# A nanobody against an Acidobacteriota aspartyl protease

How can a binder cover a surface where greasy side chains lie beside charged ones? Burying hydrocarbon is generally favorable, but a charge that loses its water needs a polar partner. This site, on an aspartyl protease from unclassified Acidobacteriota, poses both demands.

Target sequence (possibly one domain of the protein): MKAGVPAMGMFEVKVKLASLTAPGRTEEVSLLVDTGATLSWIPREVLQKLGVTALSRLPFSLADGRRLERDVTAVLVTFDGRKAPVEVAFGEPGEEAVLGATALEGLGFMVEPVAKKLIPRDLLAL

Starting nanobody: QVQLVETGGGLVQAGGSLRLSCAASGRTFSLRIMAWFRQAPGTEREFVALISIQGRTLYADSVKGRFVISRDNDKNMAYLQMNSLKSEDTAIYYCGAAVVRRSSGRIHLSNYFYWGQGTQVTVSS

Structure prediction before any mutation:
């Protein structure tokens, strides 16, 4: 989805990111919820402010078939009282900042696209 | 599906040492990151140490210089050598892993959601 005009069911959430080694170092960031992205993509400048460094470099295939490599690291993500360590990719300028599938799984949320919000998985069992 | 099993916990006097092991098993996978977290009663689970598949390590400030994480990629094992133990290190220690599933040369990532059941470490004075 190109940035700038949200479709039905698209929405952003504000999350808190923290350094694993210094969890008092935190940054808030708005991320587009994207279950089609395996990893969350976090703006490089946000990760730099946290003082985190890359742990690995991975190849990715974009939706248009292009291939690229990106640095990957791990951070703590907090949303709505739930916290989890997740792997994230360093996003470059012009790339969408997204909350991906592995972060949603780690936090225990599902997407409710009509209400444009995240729902705890345990509540959906009702 | 990946299963993680921690071993090596127990009771130890302050100043002593323990070595924790984490064994990963399951269907076709590679472990990108292996990590140790811990949780004391009435607290949130907190980060202890991690090691990437390339051998890069990170440590919580509270354990740096005392704990050493290592891994054996061929055996899908991670180890946490805990030295100079303090009463504050008393907790359940959990192994966590970020897993890459390999399928036809493609890589599928997962989060740290794969956790072991934990092993108790108790440090007495």
């Amino acid at each position: 989805m190109k940035a700038g005009v949200p479709a039905m069911g698209m929405f952003e959430v504000k999350v808190k990111l923290a350094s694993l080694t210094a969890p008092g170092r935190t940054e808030e960031v708005s991320l587009l919820v994207d279950t089609g992205a395996t990893l969350s993509w976090i703006p490089r400048e946000v990760l730099q402010k946290l003082g985190v460094t890359a742990l690995s470099r991975l190849p990715f295939s974009l939706a248009d078939g292009r291939r690229l490599e990106r640095d990957v690291t791990a951070v703590l993500v907090t949303f709505d009282g739930r916290k989890a360590p997740v792997e994230v990719a360093f996003g470059e300028p012009g790339e969408e900042a997204v909350l991906g599938a592995t972060a949603l799984e780690g936090l225990g949320f599902m997407v409710e696209p009509v209400a444009k919000k995240l729902i705890p998985r345990d509540l959906l069992a009702l | 599906q990946v299963q993680l099993v921690e071993t090596g916990g127990g009771l130890v006097q302050a100043g002593g040492s323990l070595r924790l092991s984490c064994a990963a098993s399951g269907r076709t996978f590679s472990l990108r990151i292996m990590a140790w977290f811990r949780q004391a009663p009435g607290t949130e689970r907190e980060f202890v140490a991690l090691i990437s598949i390339q051998g890069r390590t990170l440590y919580a400030d509270s354990v740096k210089g005392r704990f050493v994480i290592s891994r054996d990629n061929d055996k899908n094992m991670a180890y946490l050598q805990m030295n100079s133990l303090k009463s504050e290190d008393t907790a359940i220690y959990y192994c966590g892993a970020a897993v890459v599933r390999r399928s036809s040369g493609r890589i599928h990532l997962s989060n740290y959601f794969y956790w072991g059941q934990g092993t108790q470490v108790t440090v007495s004075s």

All structures and outcomes here are computed, and none has been checked by experiment.

Residues belong to the nanobody unless marked as the target's, and numbering is sequential along each chain, not by an antibody scheme. Each mutant is made from, and compared with, the best design so far, called the reference.

## CDR1 and CDR2 at the target's strands

Problem: What follows from swapping Ile33 to Lys in CDR1?

Solution: The mutant underperforms badly in silico. Ile33 rests against target Glu87, so an opposite charge looks attractive, yet no reliable binding pose emerges. Lysine may be hard to accommodate beside the positive Arg32 and the target's greasy Leu55.

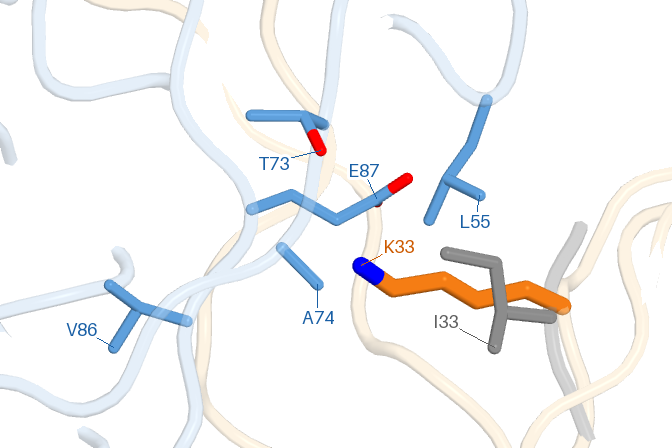
Ile33 to Lys, laid onto the earlier pose near target Leu55 and Glu87, with the old side chain gray, the new one orange and target residues blue. Only one of the repeated predictions is pictured each time, with dashes for its possible hydrogen bonds; the discussion ignores those that don't recur across predictions.

Problem: How do Arg32 to Ile in CDR1 and Arg56 to Met in CDR2 fare together?

Solution: They are predicted to destabilize the complex severely. In the reference, Arg32 forms a salt bridge with target Glu87, hydrogen-bonds to target Ser56 and lies against target Leu58. Arg56 hydrogen-bonds to the target's Ala54 backbone. Neither replacement side chain can supply those polar bonds, and the pose becomes uncertain.

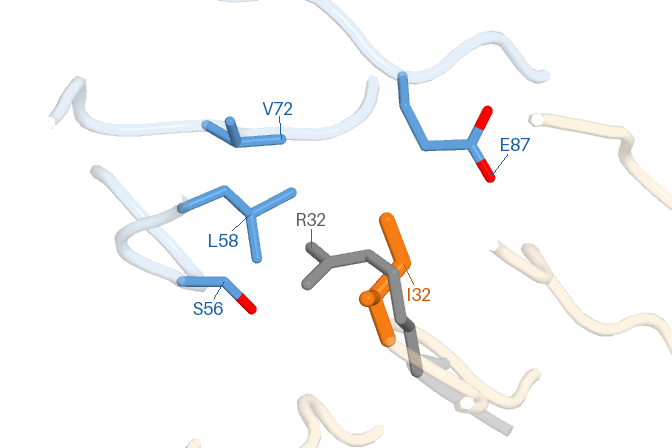
Arg32 to Ile, with target Ser56, Leu58 and Glu87.

## The base of CDR3 and the neighboring loops

Problem: What does Ala98 to Trp in CDR3 do?

Solution: It is predicted to stabilize the complex and becomes the reference. Alanine only grazes target Glu87, whereas tryptophan spreads over target Ala74, Pro85, Val86 and Glu87, probably filling unused space. Arg56 gains a hydrogen bond to target Thr53, while Arg32 loses its bond to target Ser56.

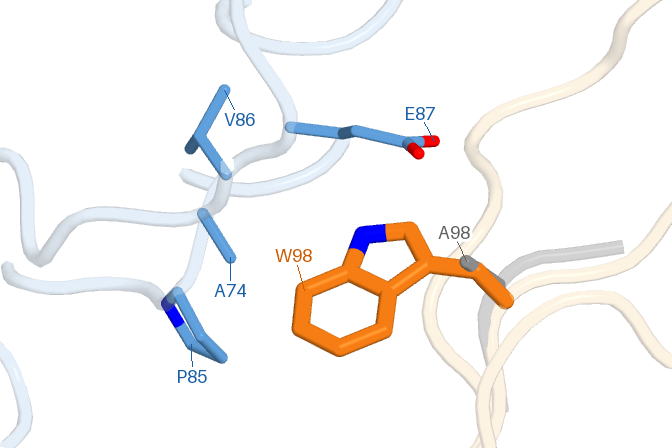
Ala98 to Trp, with target Ala74, Pro85, Val86 and Glu87.

Problem: What about Arg32 to Leu with Leu58 to Asn in CDR2?

Solution: This mutant underperforms by a wide margin in silico. It cannot be placed with confidence, having given up the salt bridge to target Glu87 and put a polar amide where leucine covered target Leu55. Either loss could contribute.

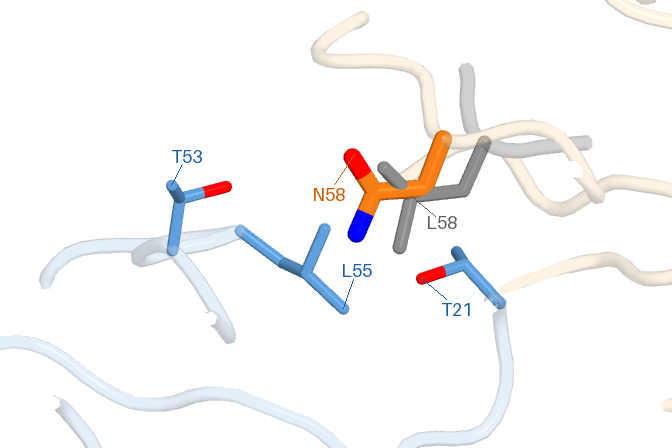
Leu58 to Asn, with target Thr21, Thr53 and Leu55.

Problem: Does Ile33 to Val make a difference?

Solution: Predicted stability is about the same, so Ile33 stays. In this reference, isoleucine merely brushes target Leu55 and Glu87, and valine brushes only the latter. There seems to be little packing to lose.

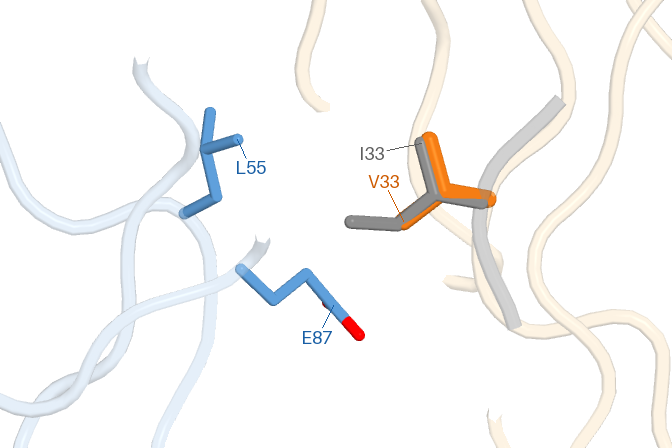
Ile33 to Val, with target Leu55 and Glu87.

Problem: What happens with Arg32 to Leu alone?

Solution: The swap is predicted to destabilize the complex. Leucine keeps neither the salt bridge to target Glu87 nor any lasting contact. The pose shifts, and Val100 takes over against target Leu58. The setback is smaller than with Asn58 included, suggesting that the nanobody's Leu58 also matters.

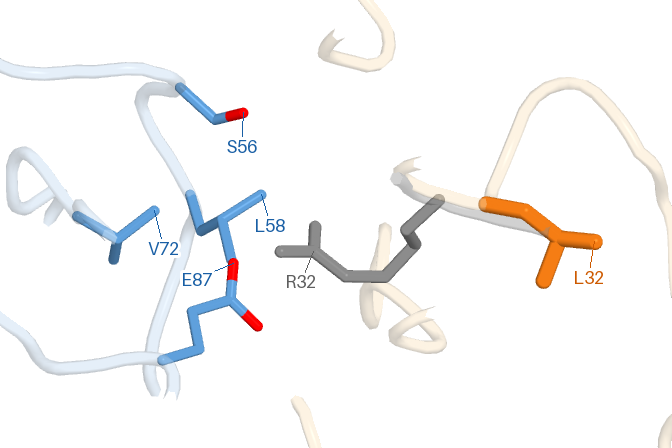
Arg32 to Leu, with target Ser56, Leu58 and Glu87.

Problem: How does Ser52 to Leu in CDR2 combine with Trp98 to Met?

Solution: In silico, the pair underperforms heavily. Leu52 reaches target Leu55 and Glu87, but the nanobody shifts, and Met98 meets target Thr102 instead of the patch tryptophan covered. The salt bridge from framework Glu44 to target Lys83 disappears too. Crowding at 52 or loss of the ring could be responsible.

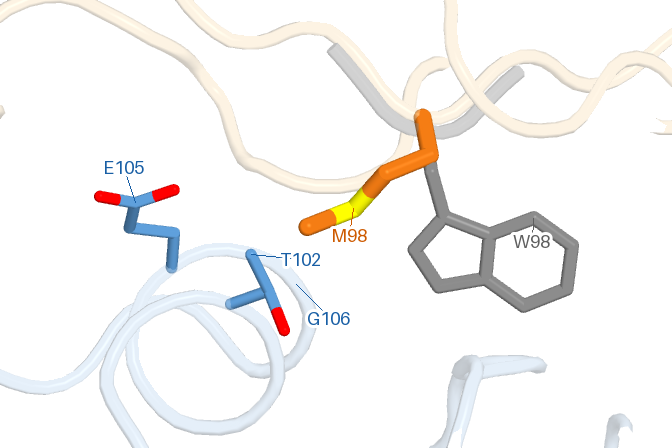
Trp98 to Met, with the old binder laid onto the new pose near target Thr102, Glu105 and Gly106.

Problem: What comes of Leu58 to Val alongside three CDR3 swaps, Trp98 to Leu, Leu109 to Ser and Asn111 to Gly?

Solution: A large destabilization is predicted. The original residues touch target Leu55, the Pro85 patch, Thr38 and Thr102, respectively. All four shrink, plausibly removing too much packing, and no dependable pose remains.

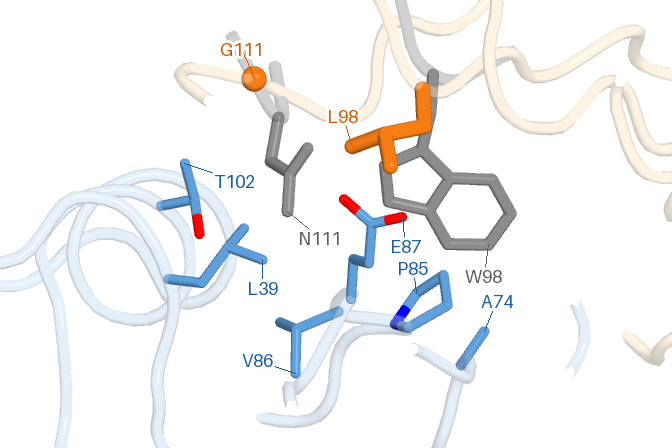
Trp98 to Leu and Asn111 to Gly, with target Ala74, Pro85, Glu87 and Thr102.

Problem: What is the effect of Ser110 to Leu in CDR3?

Solution: The mutant ties with the reference in silico and is not kept. Serine scarcely reaches target Thr102, and leucine finds no consistent partner. Extra hydrocarbon apparently adds little without a surface to cover.

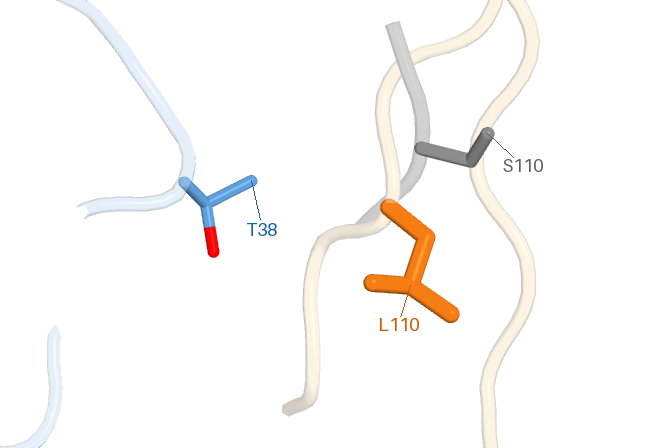
Ser110 to Leu, with target Thr38.

## Around the target's Leu55 and Glu87

Problem: How does Ile33 to Tyr compare?

Solution: It outperforms in silico and is carried forward. Where isoleucine made glancing contact, tyrosine presses against target Leu55 and Glu87 and hydrogen-bonds to target Ser56 and Glu87. Arg32 also regains its bond to target Ser56. An uncharged ring with a polar tip seems to suit this mixed surface, offering reach that valine lacks without lysine's charge.

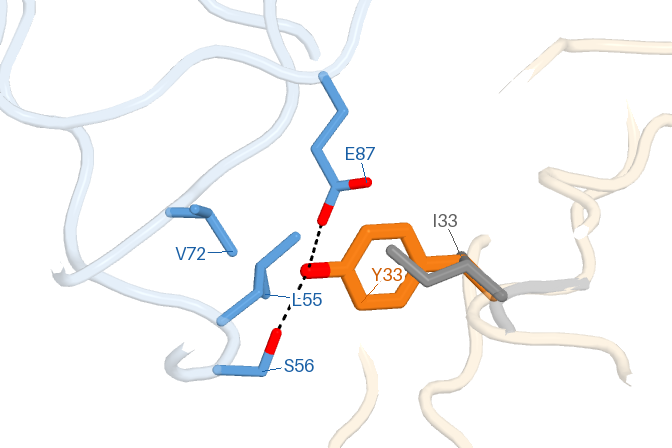
Ile33 to Tyr, with target Leu55, Ser56 and Glu87.

Problem: What results from Arg56 to Gln with Phe113 to Glu in CDR3?

Solution: Together they are predicted to destabilize the complex sharply. Glutamine loses arginine's hydrogen bond to target Thr53 and only skims target Leu55 and Ser56. Glu113 gives up phenylalanine's contact with target Pro85, a nonpolar ring with little to offer a carboxylate. New contacts elsewhere do not compensate.

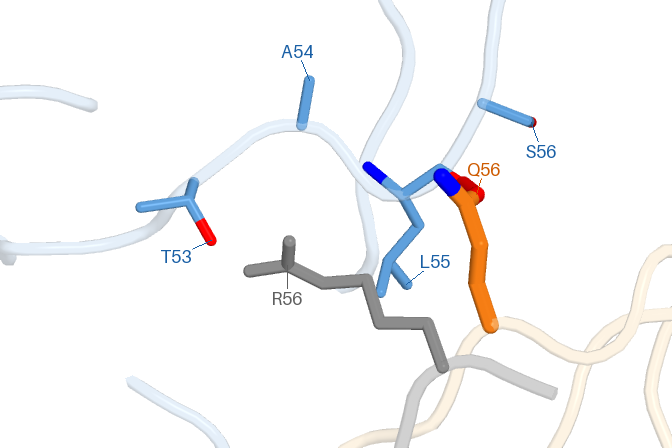
Arg56 to Gln, with target Thr53, Ala54, Leu55 and Ser56.

Problem: And Arg32 to Asn with Asn111 to Tyr?

Solution: The mutant underperforms greatly in silico. Tyr111 adds contacts with target Leu39, Glu87 and Thr102, where asparagine had no steady partner in this reference. Asn32 hydrogen-bonds to target Glu87 but loses the salt bridge and the contacts with target Ser56 and Leu58. That loss fits the other Arg32 mutants, though the tyrosine may share the blame.

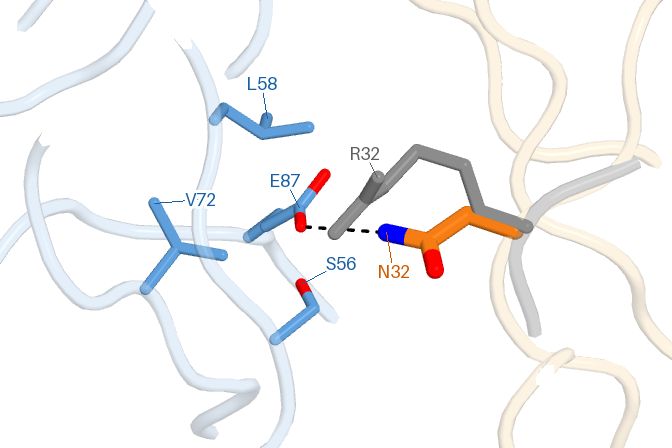
Arg32 to Asn, with target Ser56, Leu58 and Glu87.

## CDR3 beside the target's helix and strands

Problem: Where do Arg101 to Tyr and Asn111 to Ser, both in CDR3, lead?

Solution: They are predicted to stabilize the complex, and both enter the reference. Ser111 gains a hydrogen bond to target Glu87, while position 101 has no persistent contact before or after. The hydroxyl is a plausible explanation, but neither swap is tested alone.

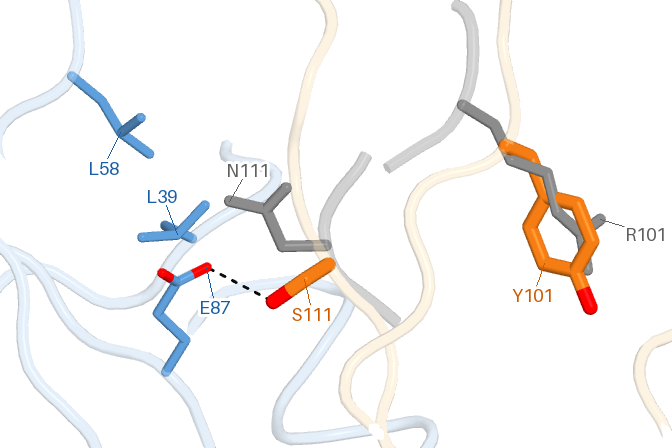
Asn111 to Ser and Arg101 to Tyr, with target Leu39, Leu58 and Glu87.

Problem: What does Tyr112 to Leu in CDR3 change?

Solution: The modelled complex is about as stable as before, and tyrosine stays. Both side chains lean on the target's helix at Thr102 and Glu105, so the aromatic ring and hydroxyl appear dispensable.

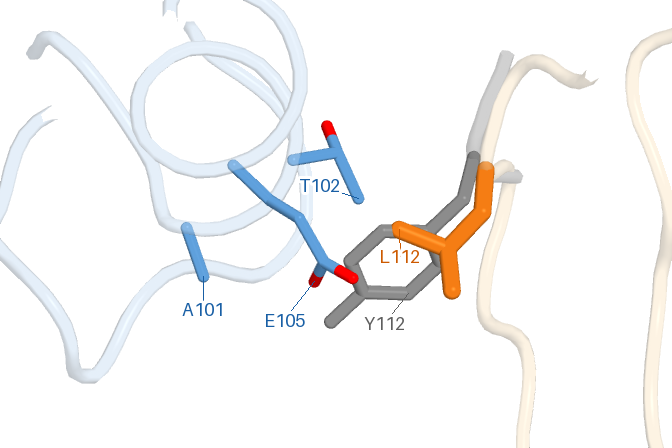
Tyr112 to Leu, with target Ala101, Thr102 and Glu105.

## CDR2 along the target's Ala54 to Ser56

Problem: How do Thr28 to Asp and Met34 to Val in CDR1 fare with Ile53 to Asp and Arg56 to Lys in CDR2?

Solution: This mutant outperforms in silico and becomes the reference. Asp53 hydrogen-bonds to target Ser56, where isoleucine had no steady contact, although Tyr33 loses its own bond there. Lys56 drops the bond to target Thr53 but keeps arginine's hold on the target's Ala54 backbone and Leu55. Positions 28 and 34 stay out of contact, and no single swap can be credited.

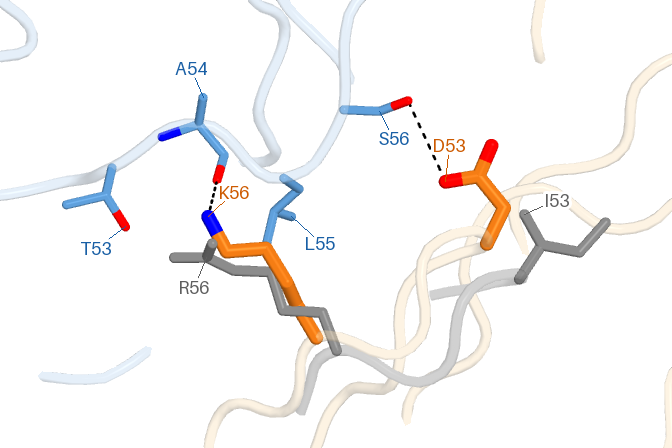
Arg56 to Lys and Ile53 to Asp, with target Thr53, Ala54, Leu55 and Ser56.

## What this target wants

That mutant is the best overall, with a confidently modelled interface, and it far outperforms the starting nanobody in silico.

Final sequence: QVQLVETGGGLVQAGGSLRLSCAASGRDFSLRYVAWFRQAPGTEREFVALISDQGKTLYADSVKGRFVISRDNDKNMAYLQMNSLKSEDTAIYYCGAWVVYRSSGRIHLSSYFYWGQGTQVTVSS

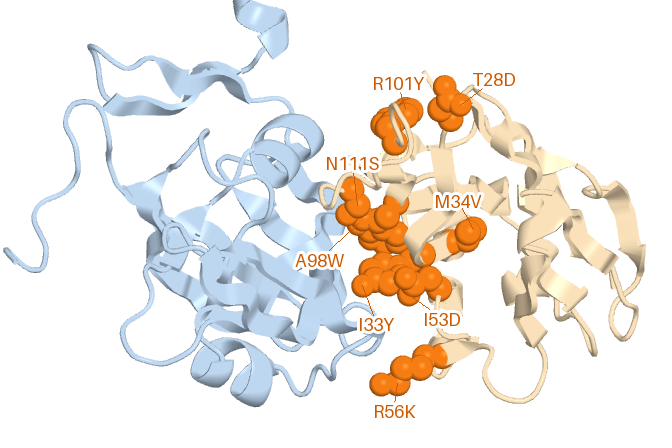
The final complex, with the target pale blue, the binder pale orange and side chains that differ from the start as orange spheres.

The predictions favor surrounding target Glu87 with suitable partners: Arg32 for a salt bridge, Tyr33 for packing and a hydrogen bond, and possibly Ser111 for another. They also favor a broad aromatic side chain at 98, over target Ala74 and Pro85. Framework Phe37 and Trp115 join Phe113 around that proline, while Glu44 pairs with target Lys83.

The best models cover target Leu55 with Tyr33, Leu50, Leu58 and a long, positive side chain at 56, and offer target Ser56 a polar partner at 53. Positions 110 and 112 tolerate leucine without a predicted gain.

The predictions argue against uncharged replacements for Arg32 and against lysine at 33. Shrinking Trp98 or Leu58, removing the charge at 56 and placing an acid at 113 also look risky, though that evidence comes only from combined swaps.